Tuning a minibinder against a DUF1659 domain

The starting design is a 93-residue helical minibinder that lays its first two helices against a DUF1659 domain-containing protein from Pseudoalteromonas sp. Every structure and binding effect here is a computed prediction, and none has been measured.

Target: MASNIKFFEAKATFVYTVGKQQGSITVGAKSSISKNEDDWKISLALQAGQEVSEKLDTVLSAISLSFQSMELMDEDD

Starting binder: DLIAIISWLASVLERRYYKIKTEEERKEFKSLVKRLLKFLIRFLGEQDDDDYDEYIEELEEYLEELDGGDNDRDIIKKIFYDIQRIFRRIIRQ

The predicted pose of the binder on its target:
Amino acid sequence: MASNIKFFEAKATFVYTVGKQQGSITVGAKSSISKNEDDWKISLALQAGQEVSEKLDTVLSAISLSFQSMELMDEDD
Amino acid sequence: DLIAIISWLASVLERRYYKIKTEEERKEFKSLVKRLLKFLIRFLGEQDDDDYDEYIEELEEYLEELDGGDNDRDIIKKIFYDIQRIFRRIIRQ
């Protein structure tokens, strides 16, 4: 059963480097309220750092992130 | 660097606080500040350096104050002032 609650959604792509490992990661989040671009960026950067840390089993200080792009997704038609 | 990006974005985030108009926006902003505090606490703890223990204790006290539910502009200003001071120490080292 689908929810009737409206959500705002954003996705961001970061390039990461951890030692010799390099790649990109795309993270997304939903919010019950509208956010400006900067609020999305910090939220998604924190999430990206967490996900890279878990994926590569490494500490935060070893991670270098570079913001690449962001997409704001509004599914209302 | 992850810490540099977060530091830059945190400085932008502080300015937004004074434009918040709704209780829902206030809750979302507080949640984001808590995430930023937890990020810093983890980052400083990972350094394995007793010099940072005082900073960790301060940040943990702020987390407890935010969880208390009654937050005003003065507490938010103190949090961002201390966060910026800590970021400057970390980045300039």
């Amino acid at each position: 059963m689908a929810s009737n609650i409206k959500f705002f959604e954003a996705k961001a792509t970061f390039v990461y480097t951890v030692g010799k490992q390099q790649g990109s990661i795309t993270v997304g989040a939903k919010s019950s309220i509208s956010k400006n671009e900067d609020d999305w960026k910090i939220s998604l950067a924190l999430q990206a750092g967490q996900e890279v840390s878990e994926k590569l089993d490494t500490v935060l200080s070893a991670i270098s992130l570079s913001f690449q792009s962001m997409e704001l997704m509004d599914e209302d038609d | 660097d992850l810490i540099a990006i977060i530091s830059w974005l945190a400085s932008v985030l502080e300015r937004r606080y004074y434009k918040i108009k709704t209780e829902e926006e206030r809750k979302e902003f507080k949640s984001l500040v808590k995430r930023l505090l937890k990020f810093l606490i983890r980052f400083l703890g990972e350094q394995d350096d007793d010099d940072y223990d005082e900073y960790i204790e301060e940040l943990e006290e702020y987390l407890e104050e935010l969880d208390g539910g009654d937050n005003d502009r003065d507490i938010i200003k103190k949090i961002f002032y201390d966060i910026q001071r800590i970021f400057r120490r970390i980045i300039r080292q």

On binder helix 1, Leu2, Ile6 and Leu9 cover a largely nonpolar stretch of target helix from Lys41 to Gly49, while Arg16 forms a salt bridge with target Asp39. Helix 2 runs from target Ile33 and Lys35 to target Leu60, which binder Phe39 and Phe43 help enclose.

With p.Arg16Asn + p.Glu46Val + p.Gln47Leu, the binder likely ranks far below the starting design. No reliable complex emerges. Asn cannot replace the salt bridge from Arg16 to target Asp39, and the other changes put nonpolar groups beside target Val59 to Ser61, but their effects cannot be separated.

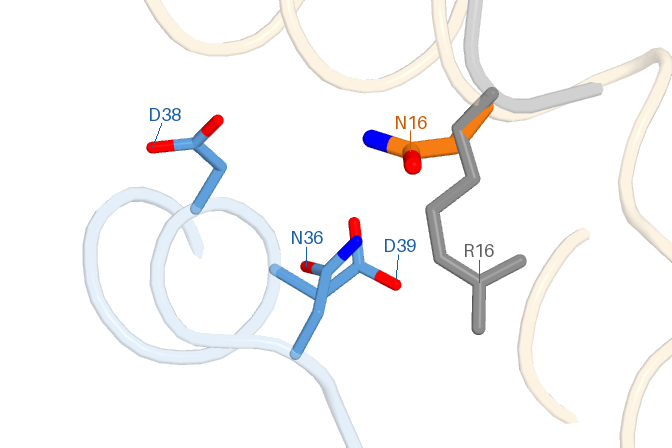
Binder p.Arg16Asn overlaid on the earlier pose, with the old side chain gray, the new one orange, and target Asn36, Asp38 and Asp39 blue. In every panel, a dashed line is a polar contact in that particular model; the text follows the consensus of the predictions, so the two can differ.

The way I see it, p.Asp1Val is a large predicted loss for binding. Binder Asp1 only grazes target Ile63 to Leu65, so its contacts don't explain why the placement becomes uncertain.

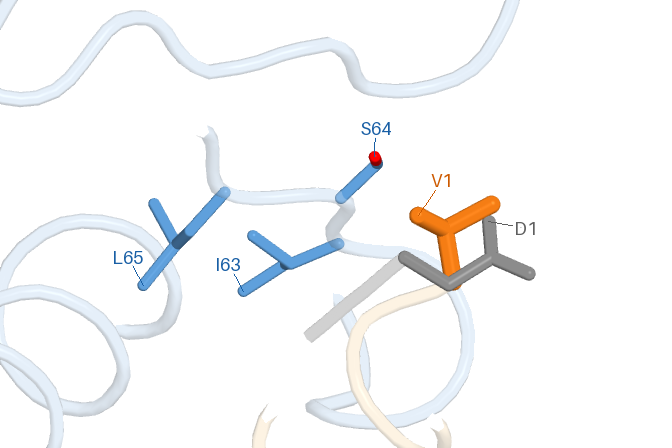
Binder p.Asp1Val near target Ile63, Ser64 and Leu65.

Bearing p.Arg16Ser + p.Glu28Leu + p.Glu46Ile, the binder is expected to bind much less strongly, and it has no dependable pose. Both salt bridges, binder Arg16 to target Asp39 and binder Glu28 to target Lys35, become impossible, though no single change can be blamed.

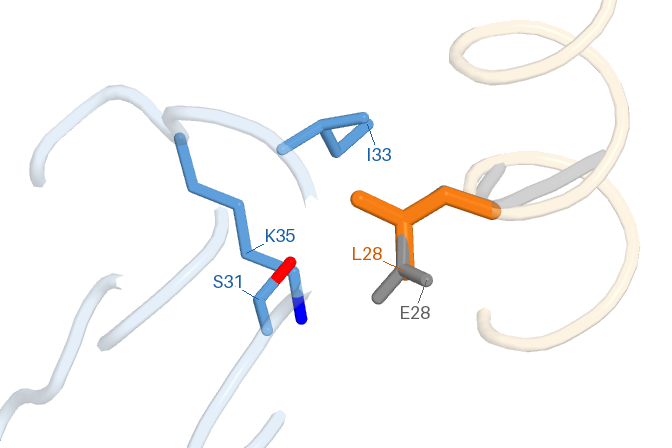
Binder p.Glu28Leu overlaid on the earlier pose near target Ser31, Ile33 and Lys35.

Relative to the starting design, p.Asp1Thr + p.Glu28Trp makes a poorer predicted binder. Thr1 has no lasting target contact. Trp28 lies against target Ile33, Lys35 and Asp39 but gives up the salt bridge, and binder Leu13 settles against target Ile42. The added contact apparently fails to offset the pair's cost.

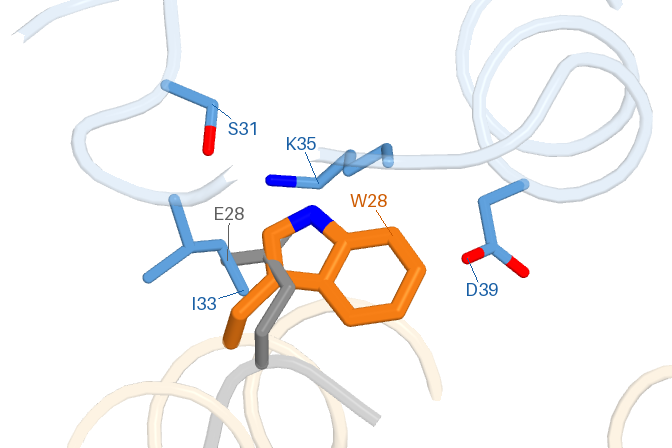
Binder p.Glu28Trp near target Ile33, Lys35 and Asp39.

With p.Arg35Met + p.Glu46Asn, the binder likely ranks far below the starting design, and its pose is unresolved. Binder Arg35 hydrogen-bonds to both the side chain and backbone of target Ser43, which Met cannot reproduce. That is a plausible cause, though shortening Glu46 beside target Leu60 may contribute.

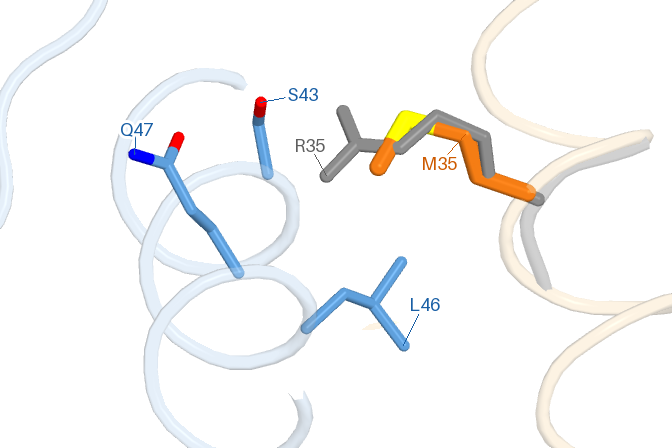
Binder p.Arg35Met overlaid on the earlier pose near target Ser43, Leu46 and Gln47.

I read p.Phe43Lys as a large loss for predicted binding, with no trustworthy complex. The binder's ring rested on target Leu60 and Ser61, and a flexible, charged side chain is probably a poor cover for that leucine.

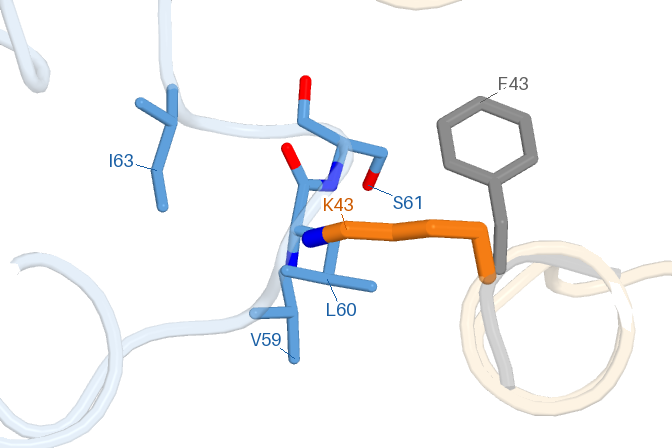
Binder p.Phe43Lys overlaid on the earlier pose near target Leu60 and Ser61.

Bearing p.Ile5Leu, the binder is predicted to bind more strongly, making this the best design so far. Both side chains touch Leu65 on a target strand, so the contacts don't explain the gain. Leucine may fit better or simply suit binder helix 1 better.

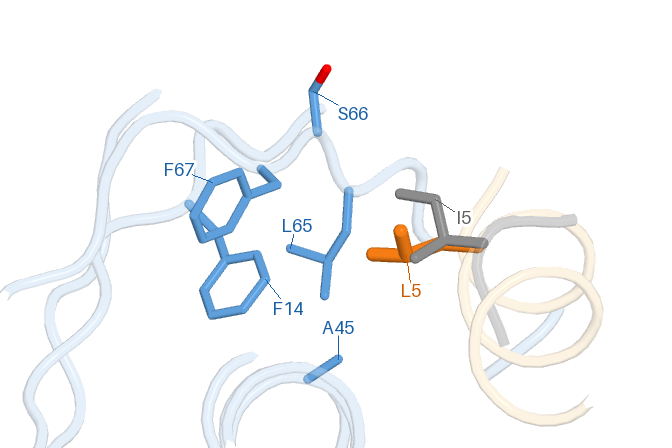
Binder p.Ile5Leu near target Phe14, Ala45 and Leu65.

Relative to that design, p.Leu9Gln + p.Leu13Arg + p.Leu36Arg makes a much poorer predicted binder, with no settled pose. All three binder leucines lie on or near target Ile42, so polar and charged replacements presumably spoil its nonpolar surroundings.

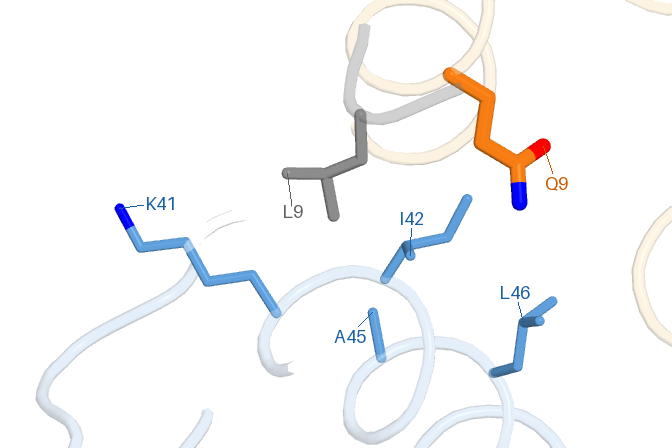
Binder p.Leu9Gln overlaid on the earlier pose near target Lys41, Ile42 and Leu46.

With p.Leu9Ile, the binder likely ranks below the best design so far. The side chain keeps target Ile42 but trades Lys41 for Leu46. Despite new contacts elsewhere, binder Ile6 loses target Ala45 and Leu46, and binder Leu2 loses target Gly49. Branching next to the backbone seems to reseat helix 1.

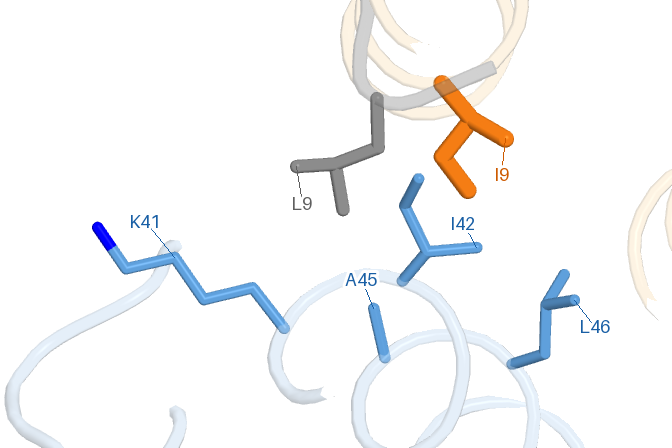
Binder p.Leu9Ile near target Lys41, Ile42, Ala45 and Leu46.

To my eye, p.Leu13Met + p.Phe43Tyr is a predicted gain for binding, and both changes carry forward. Met13 rests on target Ile42, which Leu13 only brushed. Tyr43 keeps an aromatic ring on target Leu60 and Ser61, although binder Glu46 loses its packing against that leucine. Either change could be responsible.

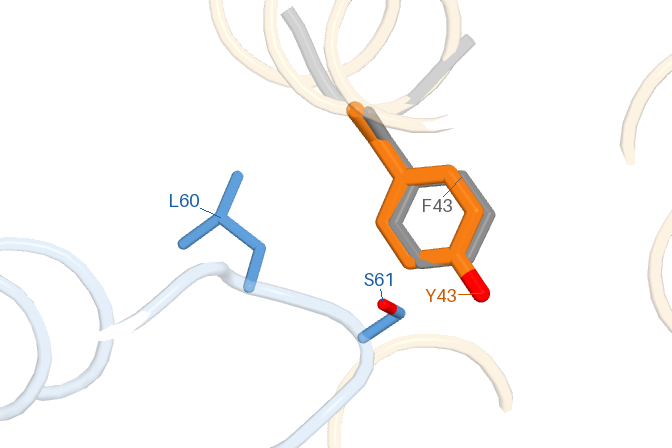
Binder p.Phe43Tyr near target Leu60 and Ser61.

Bearing p.Leu5Tyr + p.Met13Trp + p.Glu28Phe, the binder is expected to bind about as strongly as before, and the changes are not kept. Tyr5 touches target Phe14 and Leu65, as Leu5 now does. Trp13 leaves target Ile42 for Asp38 and Asp39, hydrogen-bonding to the latter, and Phe28 lies against target Lys35 and Asp39. Both salt bridges disappear, so gains and losses may cancel.

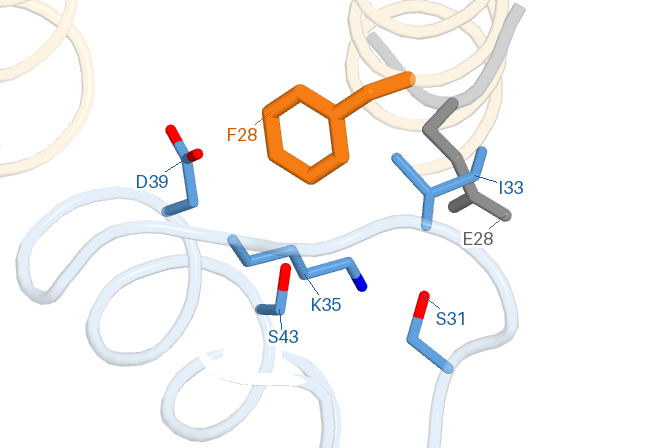
Binder p.Glu28Phe near target Ile33, Lys35 and Asp39.

Compared with the best design so far, p.Asp1Ser + p.Asp48Gly makes an equivalent predicted binder and is not adopted. Ser1 skims target Ile63 to Leu65 just as Asp1 does, and binder loop position 48 stays clear of the target.

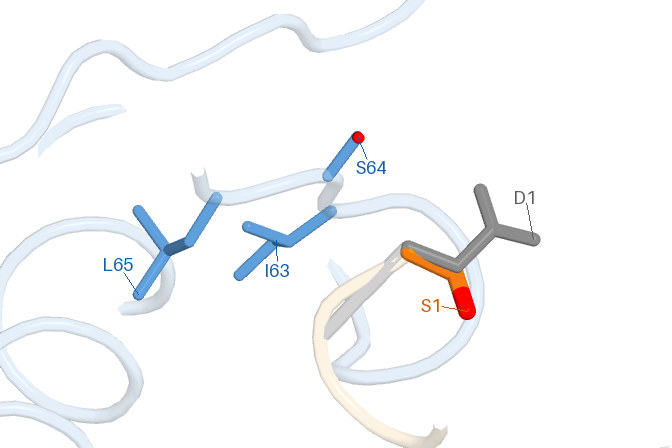
Binder p.Asp1Ser near target Ile63, Ser64 and Leu65.

With p.Phe87Leu, the binder likely ranks far below the best design so far. This helix 4 position makes no steady target contact, yet binder Leu2 loses target Gly49 and binder Ile6 loses target Ala45. The ring may support helix 1 from within the binder.

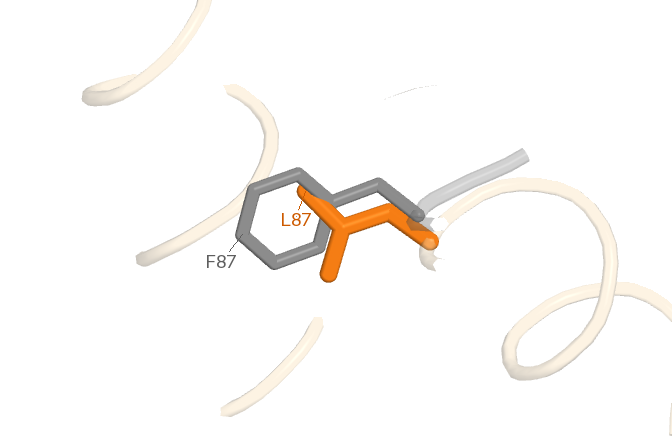
Binder p.Phe87Leu, with no target residue close enough to draw.

As I see it, p.Glu28Val is a large predicted loss for binding. Val28 still touches target Ile33 but no longer engages Lys35. It may be too short to reach the lysine, and valine is also a poor helix former.

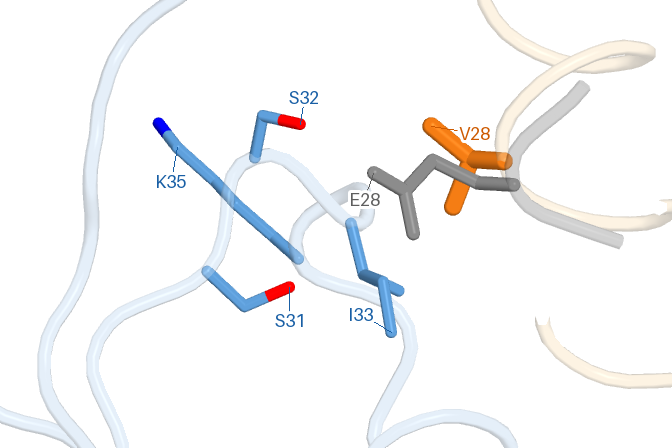
Binder p.Glu28Val near target Ile33 and Lys35.

Bearing p.Glu28Leu + p.Ile75Thr + p.Tyr81Glu, the binder is predicted to bind more strongly, and this becomes the best design so far. Leu28 leaves target Ile33 and replaces the salt bridge with packing against target Lys35, presumably along its hydrocarbon stem. Binder Tyr17 gains a hydrogen bond to target Asp39, and binder Arg35 gains contact with target Leu46. The two helix 4 changes lie off the interface but may share the credit. Leucine at 28 is evidently tolerable, which points to the other changes in the earlier variant containing it.

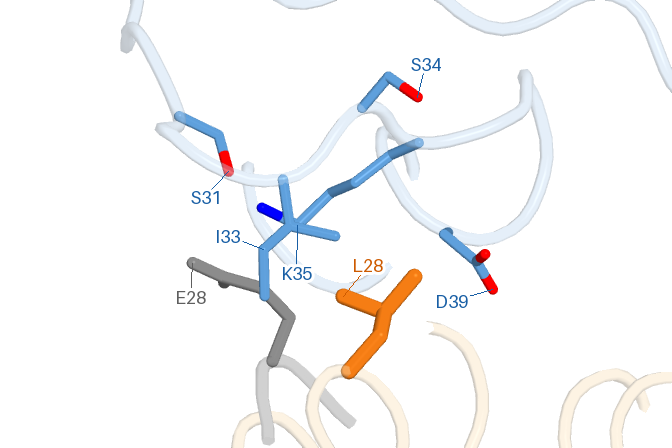
Binder p.Glu28Leu near target Ile33, Lys35 and Asp39.

Relative to that design, p.Leu9Met makes a much poorer predicted binder. Met9 keeps target Lys41 and Ile42 and adds Ala45, but the new Tyr17 and Arg35 contacts on the binder vanish. As with isoleucine, a different shape here seems to disturb the wider interface.

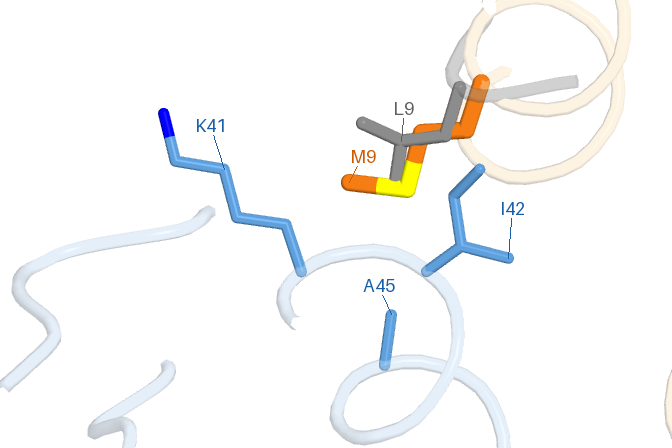
Binder p.Leu9Met near target Lys41, Ile42 and Ala45.

With p.Leu9Met + p.Arg16Lys, the binder likely ranks far below the best design so far, and no reliable pose remains. Lysine keeps the charge facing target Asp39 but lacks arginine's broad hydrogen-bonding group. Since Met9 is costly alone, this says little about Lys16.

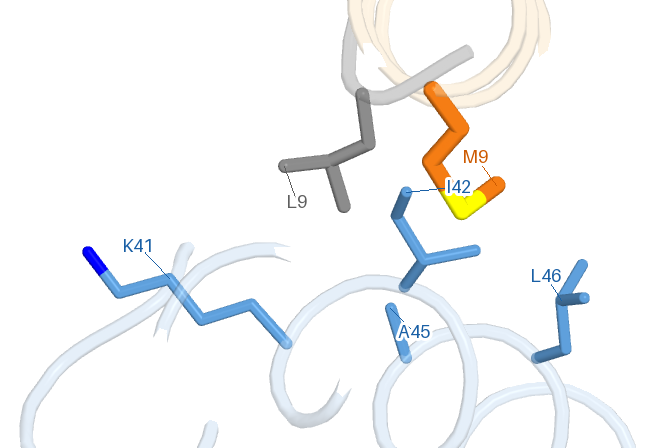
Binder p.Leu9Met near target Lys41, Ile42, Ala45 and Leu46.

My reading is that p.Tyr17Phe is a predicted loss for binding. Removing the hydroxyl ends the hydrogen bond to target Asp39, and both the ring and binder Leu32 lose contact with that residue. The hydroxyl appears to secure this part of the interface.

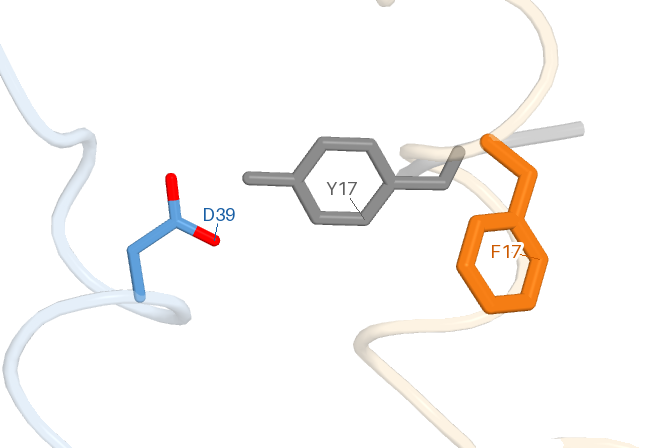
Binder p.Tyr17Phe near target Asp39.

The overall best design carries p.Ile5Leu + p.Leu13Met + p.Glu28Leu + p.Phe43Tyr + p.Ile75Thr + p.Tyr81Glu. It is predicted to bind far better than the start, with a confidently modelled interface.

Final binder: DLIALISWLASVMERRYYKIKTEEERKLFKSLVKRLLKFLIRYLGEQDDDDYDEYIEELEEYLEELDGGDNDRDTIKKIFEDIQRIFRRIIRQ

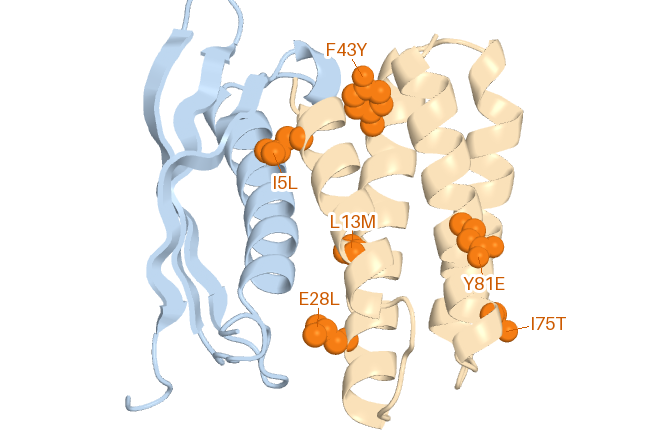
The final complex, with the target pale blue, the binder pale orange and changed side chains as orange spheres.

For this target, the predictions favor closely fitted nonpolar side chains over Ile42, Ala45, Leu46, Leu60 and Leu65. On the binder, that means leucine at 5 and especially 9, a nonpolar residue such as methionine at 13, and an aromatic ring at 43. Binder Leu2, Ile6, Leu32, Leu36 and Phe39 complete that surface, though none was tested alone.

Around it, the favored design offers polar partners: binder Arg16 and Tyr17 for target Asp39, binder Arg35 for target Ser43, and binder Arg42 for target Gln50 and Ser53. Binder Glu46 hydrogen-bonds to the backbone of target Leu60. Of these, only the Tyr17 hydroxyl was tested in isolation. Binder position 28 seems to need a side chain that reaches target Lys35, charged or not.

The predictions argue against charge over the nonpolar patches, reshaping binder Leu9, valine at binder position 1 or 28, and shrinking binder Phe87, even though it lies away from the target.